Side-chain edits in a nanobody directed at a bacterial DUF2283 domain-containing protein

The site on this bacterial DUF2283 domain-containing protein posed a problem of mixed chemistry. Its strands placed tyrosine rings beside aspartate carboxylates, next to a proline-containing loop with exposed backbone. A binder had to cover the nonpolar surfaces while supplying partners for any polar groups it buried. All structures and effects on binding described here were computed predictions, not measurements.

Target sequence: MKFHYYPETDSLYIDLAERPSAESREVAPGVVLDFDAEGRLVGIDIDHASQVADLSRLEAVELPLASLSLER

Starting nanobody (VHH) sequence: QVQLQESGGGLVQAGGSLRLSCAASGRTFSIFSMGWFRQAPGKEREFVAAINLFGGSTYDADSVKGRFAISRDNAKNTVYLQMNSLKPEDTAVYYCAAGSRFQVLIGEEQYDYWGQGTQVTVSS

Backbone model:
């Protein structure tokens, strides 16, 4: 699972799978879901992300993590 | 907001090669996933190849797999389609497209910006 922040657009993208996306659907203002050809979710796009969440702080509770990487 | 212009089309004999280019101008090229589509006369426009915004992942349609390769050069704001082992069935207008998404995009409706198209004709 990868988190990508795009400062130029203030967008947060949550990349859930490596599969190509075949369809996108806006489910709420500024929230778009990306689906593969079989209708499985592959990503989540959140617009105005700095206005919706505190991007300086990430907490994970009960995630079964094997590794964690933070890149600049 | 972005303008796309294809080039490199033309007439080529079967078994030959062409390299299509798509130059982008306007907004920052590196925030777009890019794709190539084609439309033969009397057919619906079909997906050919796509590349994500950083060039790390690509996806090719089955009909061109092993013969075509998409690539991008973000420094030149250009995406390429290398077409090898061309067949008469590859005859079509080829379109470059850009979408504001991170993923490799295979759905036509996921692309927001389209070029004018360039004709590729493969003679037998």
């Amino acid at each position: 699972m990868k988190f990508h922040y795009y400062p130029e657009t203030d967008s947060l993208y949550i990349d859930l799978a490596e599969r190509p996306s075949a369809e996108s659907r806006e489910v709420a203002p500024g929230v778009v879901l990306d689906f593969d050809a079989e209708g499985r979710l592959v990503g989540i796009d959140i617009d105005h992300a700095s206005q919706v969440a505190d991007l300086s702080r990430l907490e994970a509770v009960e995630l079964p993590l094997a590794s964690l990487s933070l890149e600049r | 907001q972005v303008q796309l212009q294809e080039s490199g089309g033309g007439l080529v004999q079967a078994g030959g090669s062409l390299r299509l280019s798509c130059a982008a101008s306007g907004r920052t090229f590196s925030i777009f996933s890019m794709g190539w589509f084609r439309q033969a006369p009397g057919k619906e426009r079909e997906f050919v190849a796509a590349i994500n915004l950083f060039g790390g992942s690509t996806y090719d349609a089955d009909s061109v797999k092993g013969r075509f390769a998409i690539s991008r050069d973000n420094a030149k704001n250009t995406v390429y389609l290398q077409m090898n082992s061309l067949k008469p069935e590859d005859t079509a207008v080829y379109y470059c497209a850009a979408g504001s998404r991170f993923q490799v995009l295979i759905g036509e409706e996921q692309y927001d910006y389209w070029g004018q198209g360039t004709q590729v004709t493969v003679s037998s």

Residues were numbered sequentially along each chain, not by an antibody scheme. The starting nanobody engaged mainly through CDR3. Its Arg101 formed salt bridges with target Asp34 and Asp45, its Phe102 lay against target Tyr6 and Tyr13, and its Gln103 hydrogen-bonded to target Tyr13 and Asp15. Binder Val104 and Ile106 made backbone hydrogen bonds with target Ser21. Every edit was made in the binder, and each variant was built on and compared with the running best, initially the starting design.

The first variant, p.Leu105Gln, was predicted to bind worse. Leu105, in CDR3, had only grazed target Ser21, and the glutamine variant could not be placed reliably on the target. So small a contact did not explain the loss, although a nonpolar side chain here may have helped to shape the loop.

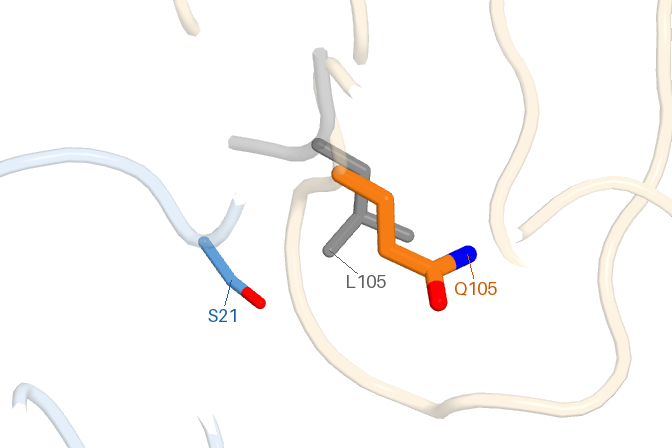
The p.Leu105Gln edit near target Ser21, with the old side chain in gray, the new one in orange and target residues in blue. In every panel, a dashed line is a polar contact in that particular model; the text counts only contacts that most of the models share.

With p.Phe102Met/p.Val104Asp, predicted binding was far worse, and no dependable pose emerged. Phe102 had rested against target Tyr6 and Tyr13, and Val104 against target Pro20. The pair removed an aromatic ring and put a carboxylate where a nonpolar group had met proline; either could have been costly.

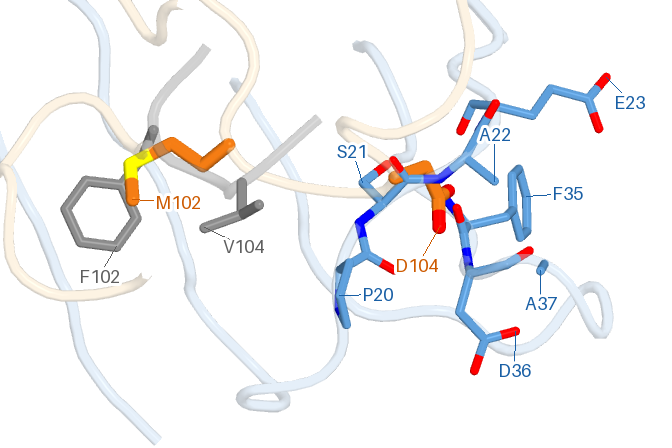
The p.Phe102Met/p.Val104Asp variant laid onto the earlier design's pose, with target Pro20, Ser21, Ala22 and Glu23.

The p.Arg101Gln/p.Phe102Met variant was predicted to bind worse. Arg101 had touched target Val32 and paired with target Asp34 and Asp45, salt bridges that neutral glutamine cannot form. The ring at 102 was removed as well, and with the pose uncertain, the loss could not be divided between the edits.

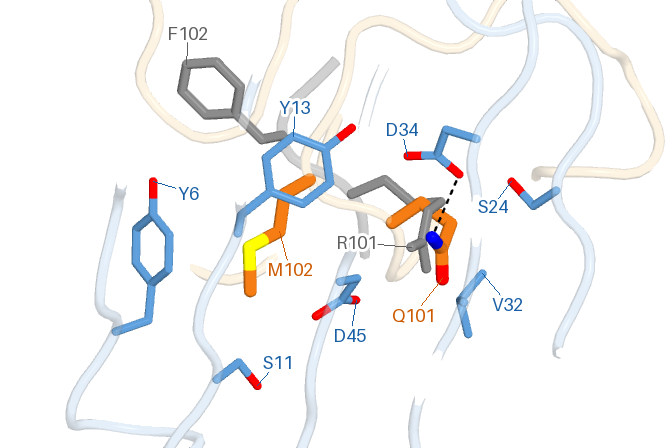
The p.Arg101Gln/p.Phe102Met edits with target Tyr6, Tyr13, Val32, Asp34 and Asp45.

On its own, p.Phe102Leu gave worse predicted binding and left the pose unresolved. Leucine kept the position hydrophobic but lacked the flat face that phenylalanine had presented to target Tyr6 and Tyr13. This suggested that ring shape mattered beyond hydrophobicity.

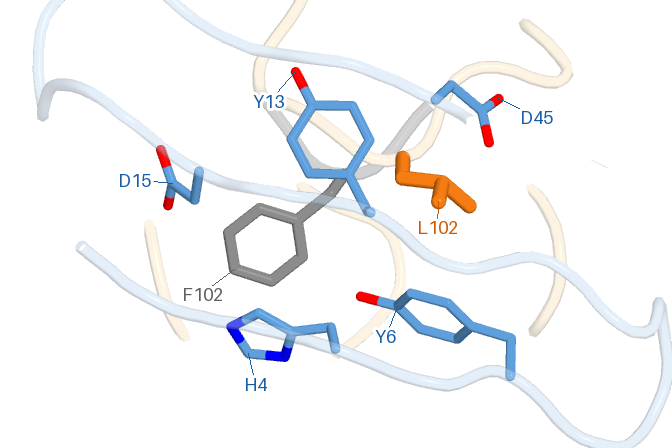
The p.Phe102Leu edit with target His4, Tyr6 and Tyr13.

Next came p.Gln103Phe/p.Leu105Lys, which was predicted to bind worse. Gln103 had hydrogen-bonded to target Tyr13, Asp15 and the backbone of Val42, none of which a phenyl ring can do. The other edit put a charge at 105, beside target Ser21. No reliable complex was obtained, and neither edit could be singled out.

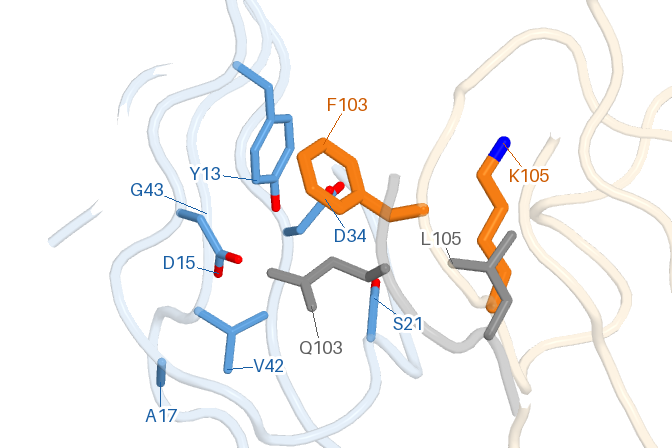
The p.Gln103Phe/p.Leu105Lys edits with target Tyr13, Asp15, Ser21 and Val42.

For p.Gly107Glu, the prediction was worse binding. Gly107, in CDR3, had lain at the fringe of target Ser21 and Ala22, and the variant had no well-defined pose. Glutamate may have restricted a backbone that relied on glycine's flexibility, or been repelled by the acidic surface.

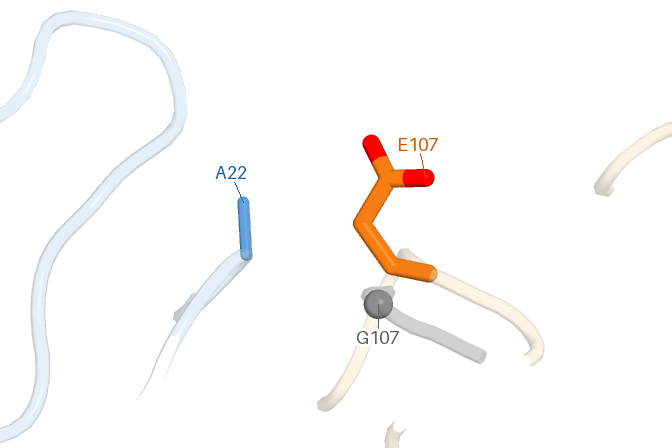
The p.Gly107Glu edit beside target Ala22.

The p.Phe102Tyr/p.Gln103Lys variant was predicted to bind far better and became the running best. Tyr102 kept the contacts with target Tyr6 and Tyr13, reached Ser11 and Asp45, and added hydrogen bonds to Thr9 and Ser11. Lys103 exchanged glutamine's hydrogen bonds for a salt bridge with target Asp15 and hydrogen bonds to the backbone of Ala17 and Arg19, while lying along Tyr13, Ser21 and Val42. A hydroxyl thus met polar partners and a cation met a carboxylate. Both plausibly helped, but their shares were not separated.

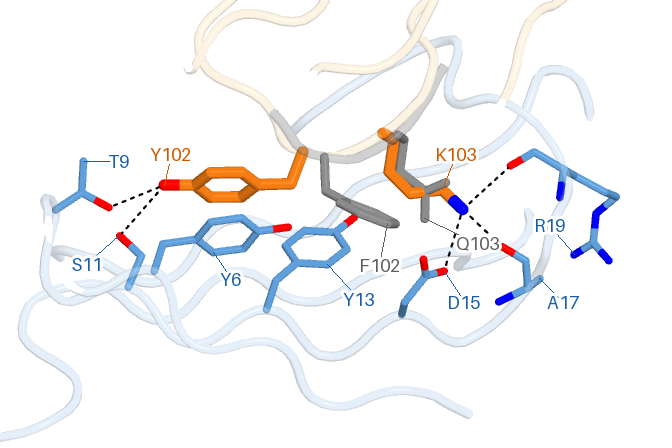
The p.Phe102Tyr/p.Gln103Lys edits with target Tyr6, Thr9, Ser11, Tyr13, Asp15, Ala17 and Arg19.

Against this new running best, p.Tyr59Phe/p.Leu105His was predicted to bind far worse. Phe59, in CDR2, met target Pro20 as tyrosine had, and His105 gained a hydrogen bond to target Ser21. Elsewhere, binder Tyr102 picked up a contact with target Asp15 but lost its hydrogen bonds to Thr9 and Ser11, and binder Arg101 left target Val32. A local gain appeared to have been outweighed by a shift in how CDR3 sat.

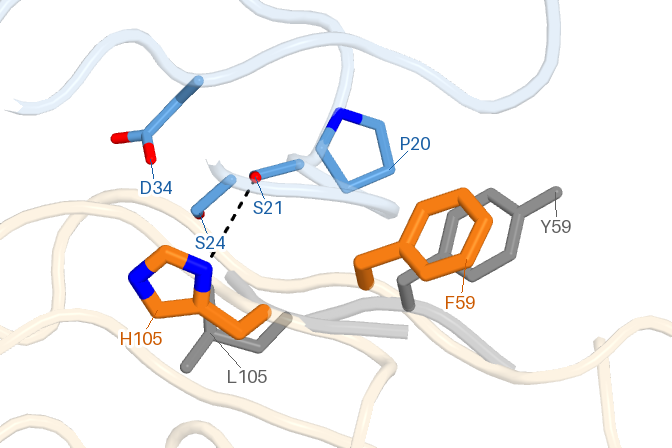
The p.Tyr59Phe/p.Leu105His edits with target Pro20 and Ser21.

Predicted binding was about the same for p.Phe29Arg/p.Leu105Met, and the edits were not retained. In CDR1, Phe29 had made no steady contact, and arginine only skimmed target Glu8. Met105 stayed as marginal to target Ser21 as leucine had been. Binder Phe32 gained contacts with target Tyr6 and Thr9, without evident net benefit.

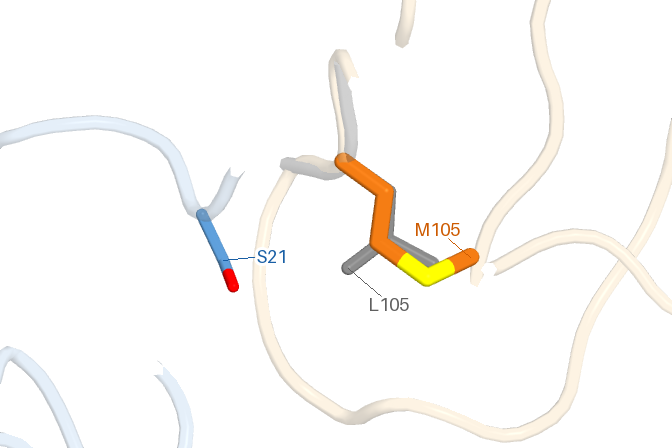
The p.Leu105Met edit beside target Ser21.

The single edit p.Gly55Tyr was predicted to bind far better and joined Tyr102 and Lys103 in the running best. Gly55, in CDR2, had made no steady contact, whereas tyrosine lay against target Lys2 and His4 and hydrogen-bonded to His4. Binder Phe32 also settled against target Tyr6 as binder Phe54 moved off it. The gain probably came from extending the interface over the target's first strand with a side chain offering both a ring and a hydroxyl.

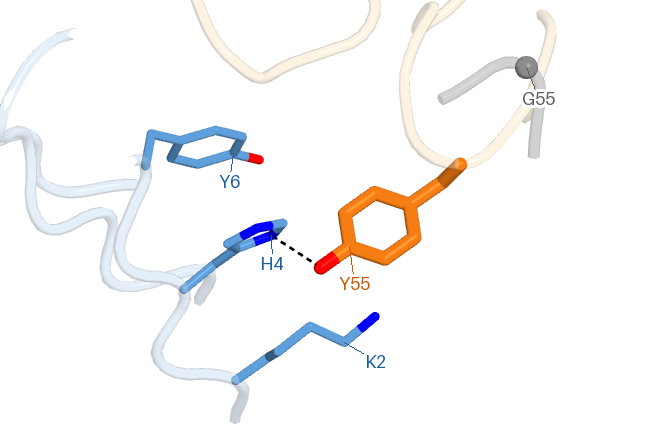
The p.Gly55Tyr edit, with the old binder laid onto the new pose, beside target Lys2, His4 and Tyr6.

Introducing p.Phe32Arg made predicted binding far worse. The CDR1 phenylalanine had rested on target Tyr6, but arginine only brushed Tyr6 and Thr9. Binder Tyr102 also lost close contact with target Ser11 and Asp45, as did binder Lys103 with target Asp34. The ring at 32 may therefore have both covered the target and supported CDR3.

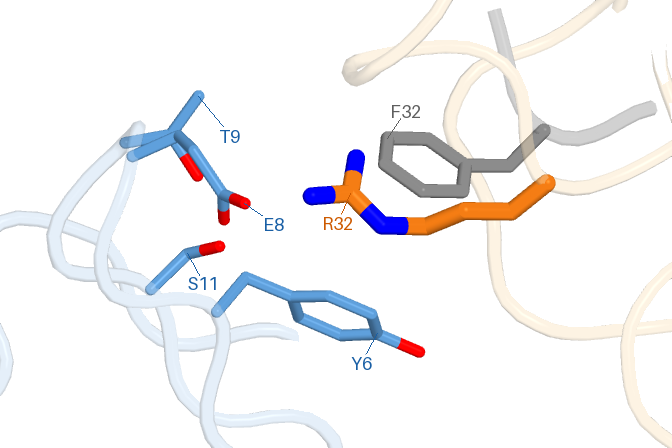
The p.Phe32Arg edit with target Tyr6, Glu8, Thr9 and Ser11.

The p.Val104Glu/p.Leu105Thr variant was predicted to bind far worse. Glu104 kept the backbone hydrogen bond with target Ser21 but gave up valine's contact with Pro20 and brought its negative charge close to target Asp15. Thr105 remained peripheral. CDR2 also rearranged, forming new hydrogen bonds to target Tyr6 and the Tyr5 backbone while losing contacts with Lys2 and His4. Charge repulsion was a plausible contributor, though the glutamate was not tested alone.

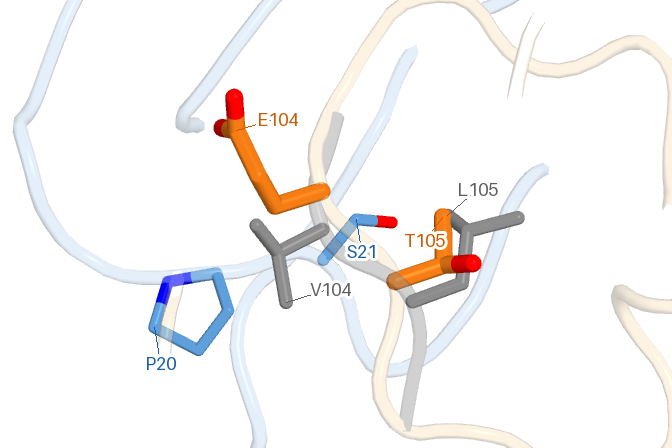
The p.Val104Glu/p.Leu105Thr edits with target Pro20 and Ser21.

Far worse binding was predicted for p.Arg101Met/p.Ile106Phe, which yielded no trustworthy pose. Methionine could not replace the salt bridges from Arg101 to target Asp34 and Asp45. Phenylalanine added bulk where Ile106 had fitted against target Pro20 and Ala22, and may have disturbed the backbone pairing with Ser21. Either change could have been responsible.

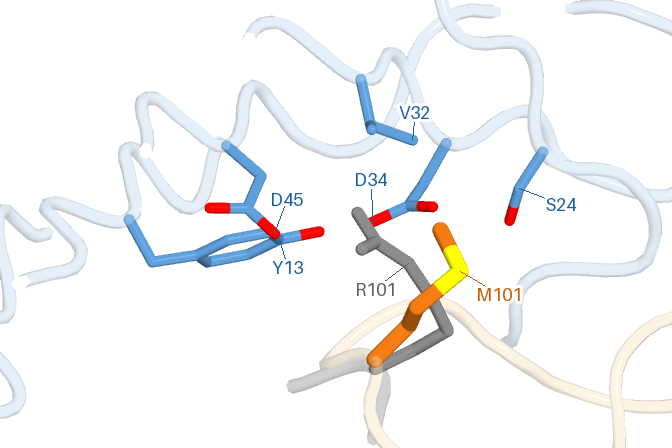
The p.Arg101Met edit, with the variant laid onto the earlier design's pose, near target Val32, Asp34 and Asp45.

With p.Tyr102Met, the binder was predicted to bind far worse. Methionine touched target His4 and Tyr6 but lost tyrosine's contacts with Tyr13 and Asp45 and its hydrogen bonds to Thr9 and Ser11. Neighbouring binder Arg101 shifted toward target Tyr13 and Ser24 and lost its salt bridge with Asp45. A flexible chain without a hydroxyl seemed unable to hold this part of the loop in place.

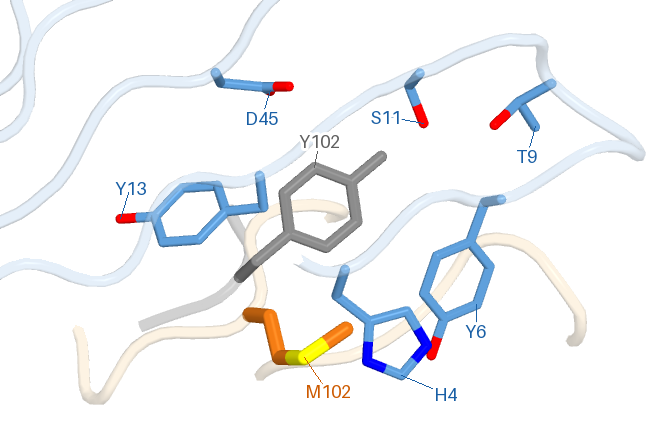
The p.Tyr102Met edit with target His4, Tyr6, Thr9, Ser11, Tyr13 and Asp45.

The p.Ile106Asn/p.Gln110Ile variant gave far worse predicted binding and could not be positioned with confidence. Ile106 had covered target Pro20 and Ala22, while Gln110 had hydrogen-bonded to target Ser21 and Ser24 and lain against Ala22 and Glu23. The edits reversed the polarity of both CDR3 positions, probably mismatching each with its partners, although their separate costs were unknown.

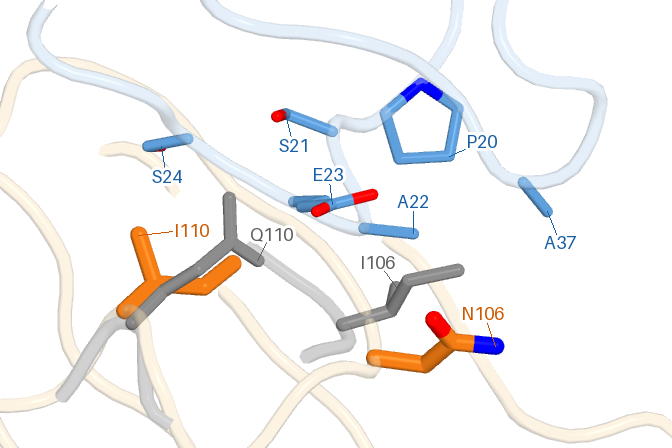
The p.Ile106Asn/p.Gln110Ile variant laid onto the earlier design's pose, with target Pro20, Ser21, Ala22, Glu23 and Ser24.

The p.Lys103Pro edit was predicted to bind far worse. Proline still touched target Tyr13 and Ser21 but lost the salt bridge with Asp15, the hydrogen bond to the Ala17 backbone and the contacts with Asp34 and Val42. The result pointed to a need for reach and polar bonding here, although proline's constraint on the backbone may have contributed.

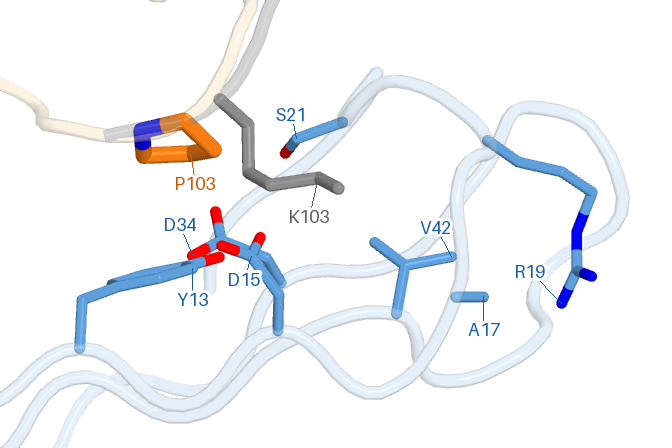
The p.Lys103Pro edit with target Tyr13, Asp15, Ala17, Ser21, Asp34 and Val42.

For p.Lys103Arg, predicted binding was essentially unchanged, and lysine was kept. Arginine preserved the salt bridge with target Asp15 and lysine's other contacts, adding hydrogen bonds to target Tyr13 and the backbone of Arg19 and Val42. These brought no evident gain, suggesting that either long cation met the main need of this position.

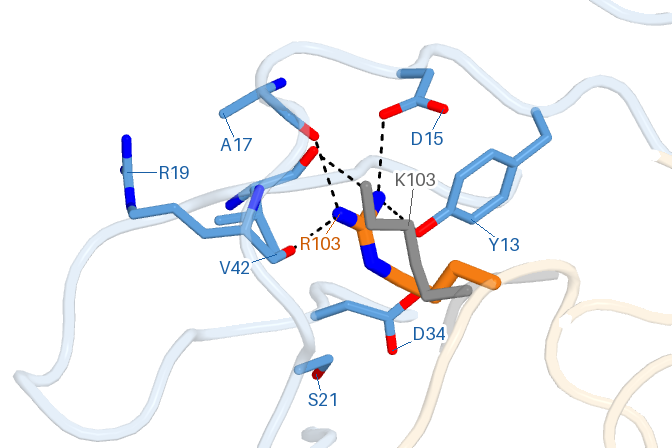
The p.Lys103Arg edit with target Tyr13, Asp15, Ala17, Arg19 and Val42.

The p.Tyr102Leu variant was predicted to bind far worse. Leucine contacted target His4, Tyr6 and Tyr13 but made no hydrogen bonds to Thr9 or Ser11 and did not reach Asp45. Binder Lys103 also drew away from target Ser21 and Asp34. As with methionine, nonpolar contact alone appeared a poor substitute for a ring bearing a hydroxyl.

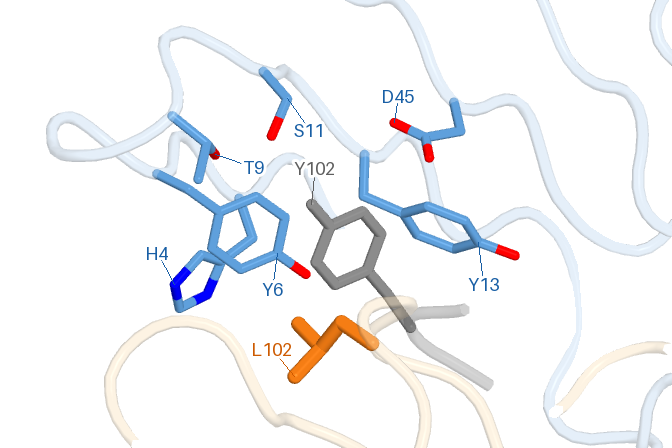
The p.Tyr102Leu edit with target His4, Tyr6, Thr9, Ser11 and Tyr13.

The best design overall carried p.Gly55Tyr/p.Phe102Tyr/p.Gln103Lys. It was predicted to bind far better than the starting nanobody, with a confidently modelled interface.

Final sequence: QVQLQESGGGLVQAGGSLRLSCAASGRTFSIFSMGWFRQAPGKEREFVAAINLFYGSTYDADSVKGRFAISRDNAKNTVYLQMNSLKPEDTAVYYCAAGSRYKVLIGEEQYDYWGQGTQVTVSS

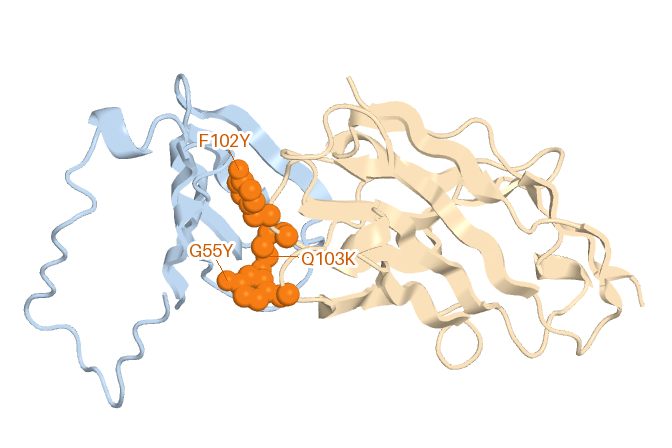
The whole final complex, with the target in pale blue, the binder in pale orange and the side chains that differ from the start as orange spheres.

Taken together, the predictions favored a CDR3 with an aromatic residue flanked by cations. Binder position 102 was best served by tyrosine, its ring against target Tyr6 and Tyr13 and its hydroxyl near Thr9 and Ser11. Position 103 suited lysine or arginine facing target Asp15. Arg101 paired with target Asp34 and Asp45, although it was replaced only alongside other edits. Outside CDR3, the predictions favored tyrosine at binder position 55, against target Lys2 and His4, and phenylalanine at 32, against target Tyr6. With less certainty, they supported keeping binder Val104 and Ile106 as nonpolar cover for target Pro20, and Gln110 as a partner for target Ser21 and Ser24.

The predictions disfavored leucine or methionine at binder position 102, proline at 103, arginine at 32 and glutamate at 107. Every variant with an acid at 104 or a polar residue at 105 also fared worse, though mostly in paired edits. Added hydrogen bonds did not by themselves improve predicted binding; the favored designs gained contacts while keeping CDR3 seated on the target's tyrosines and aspartates.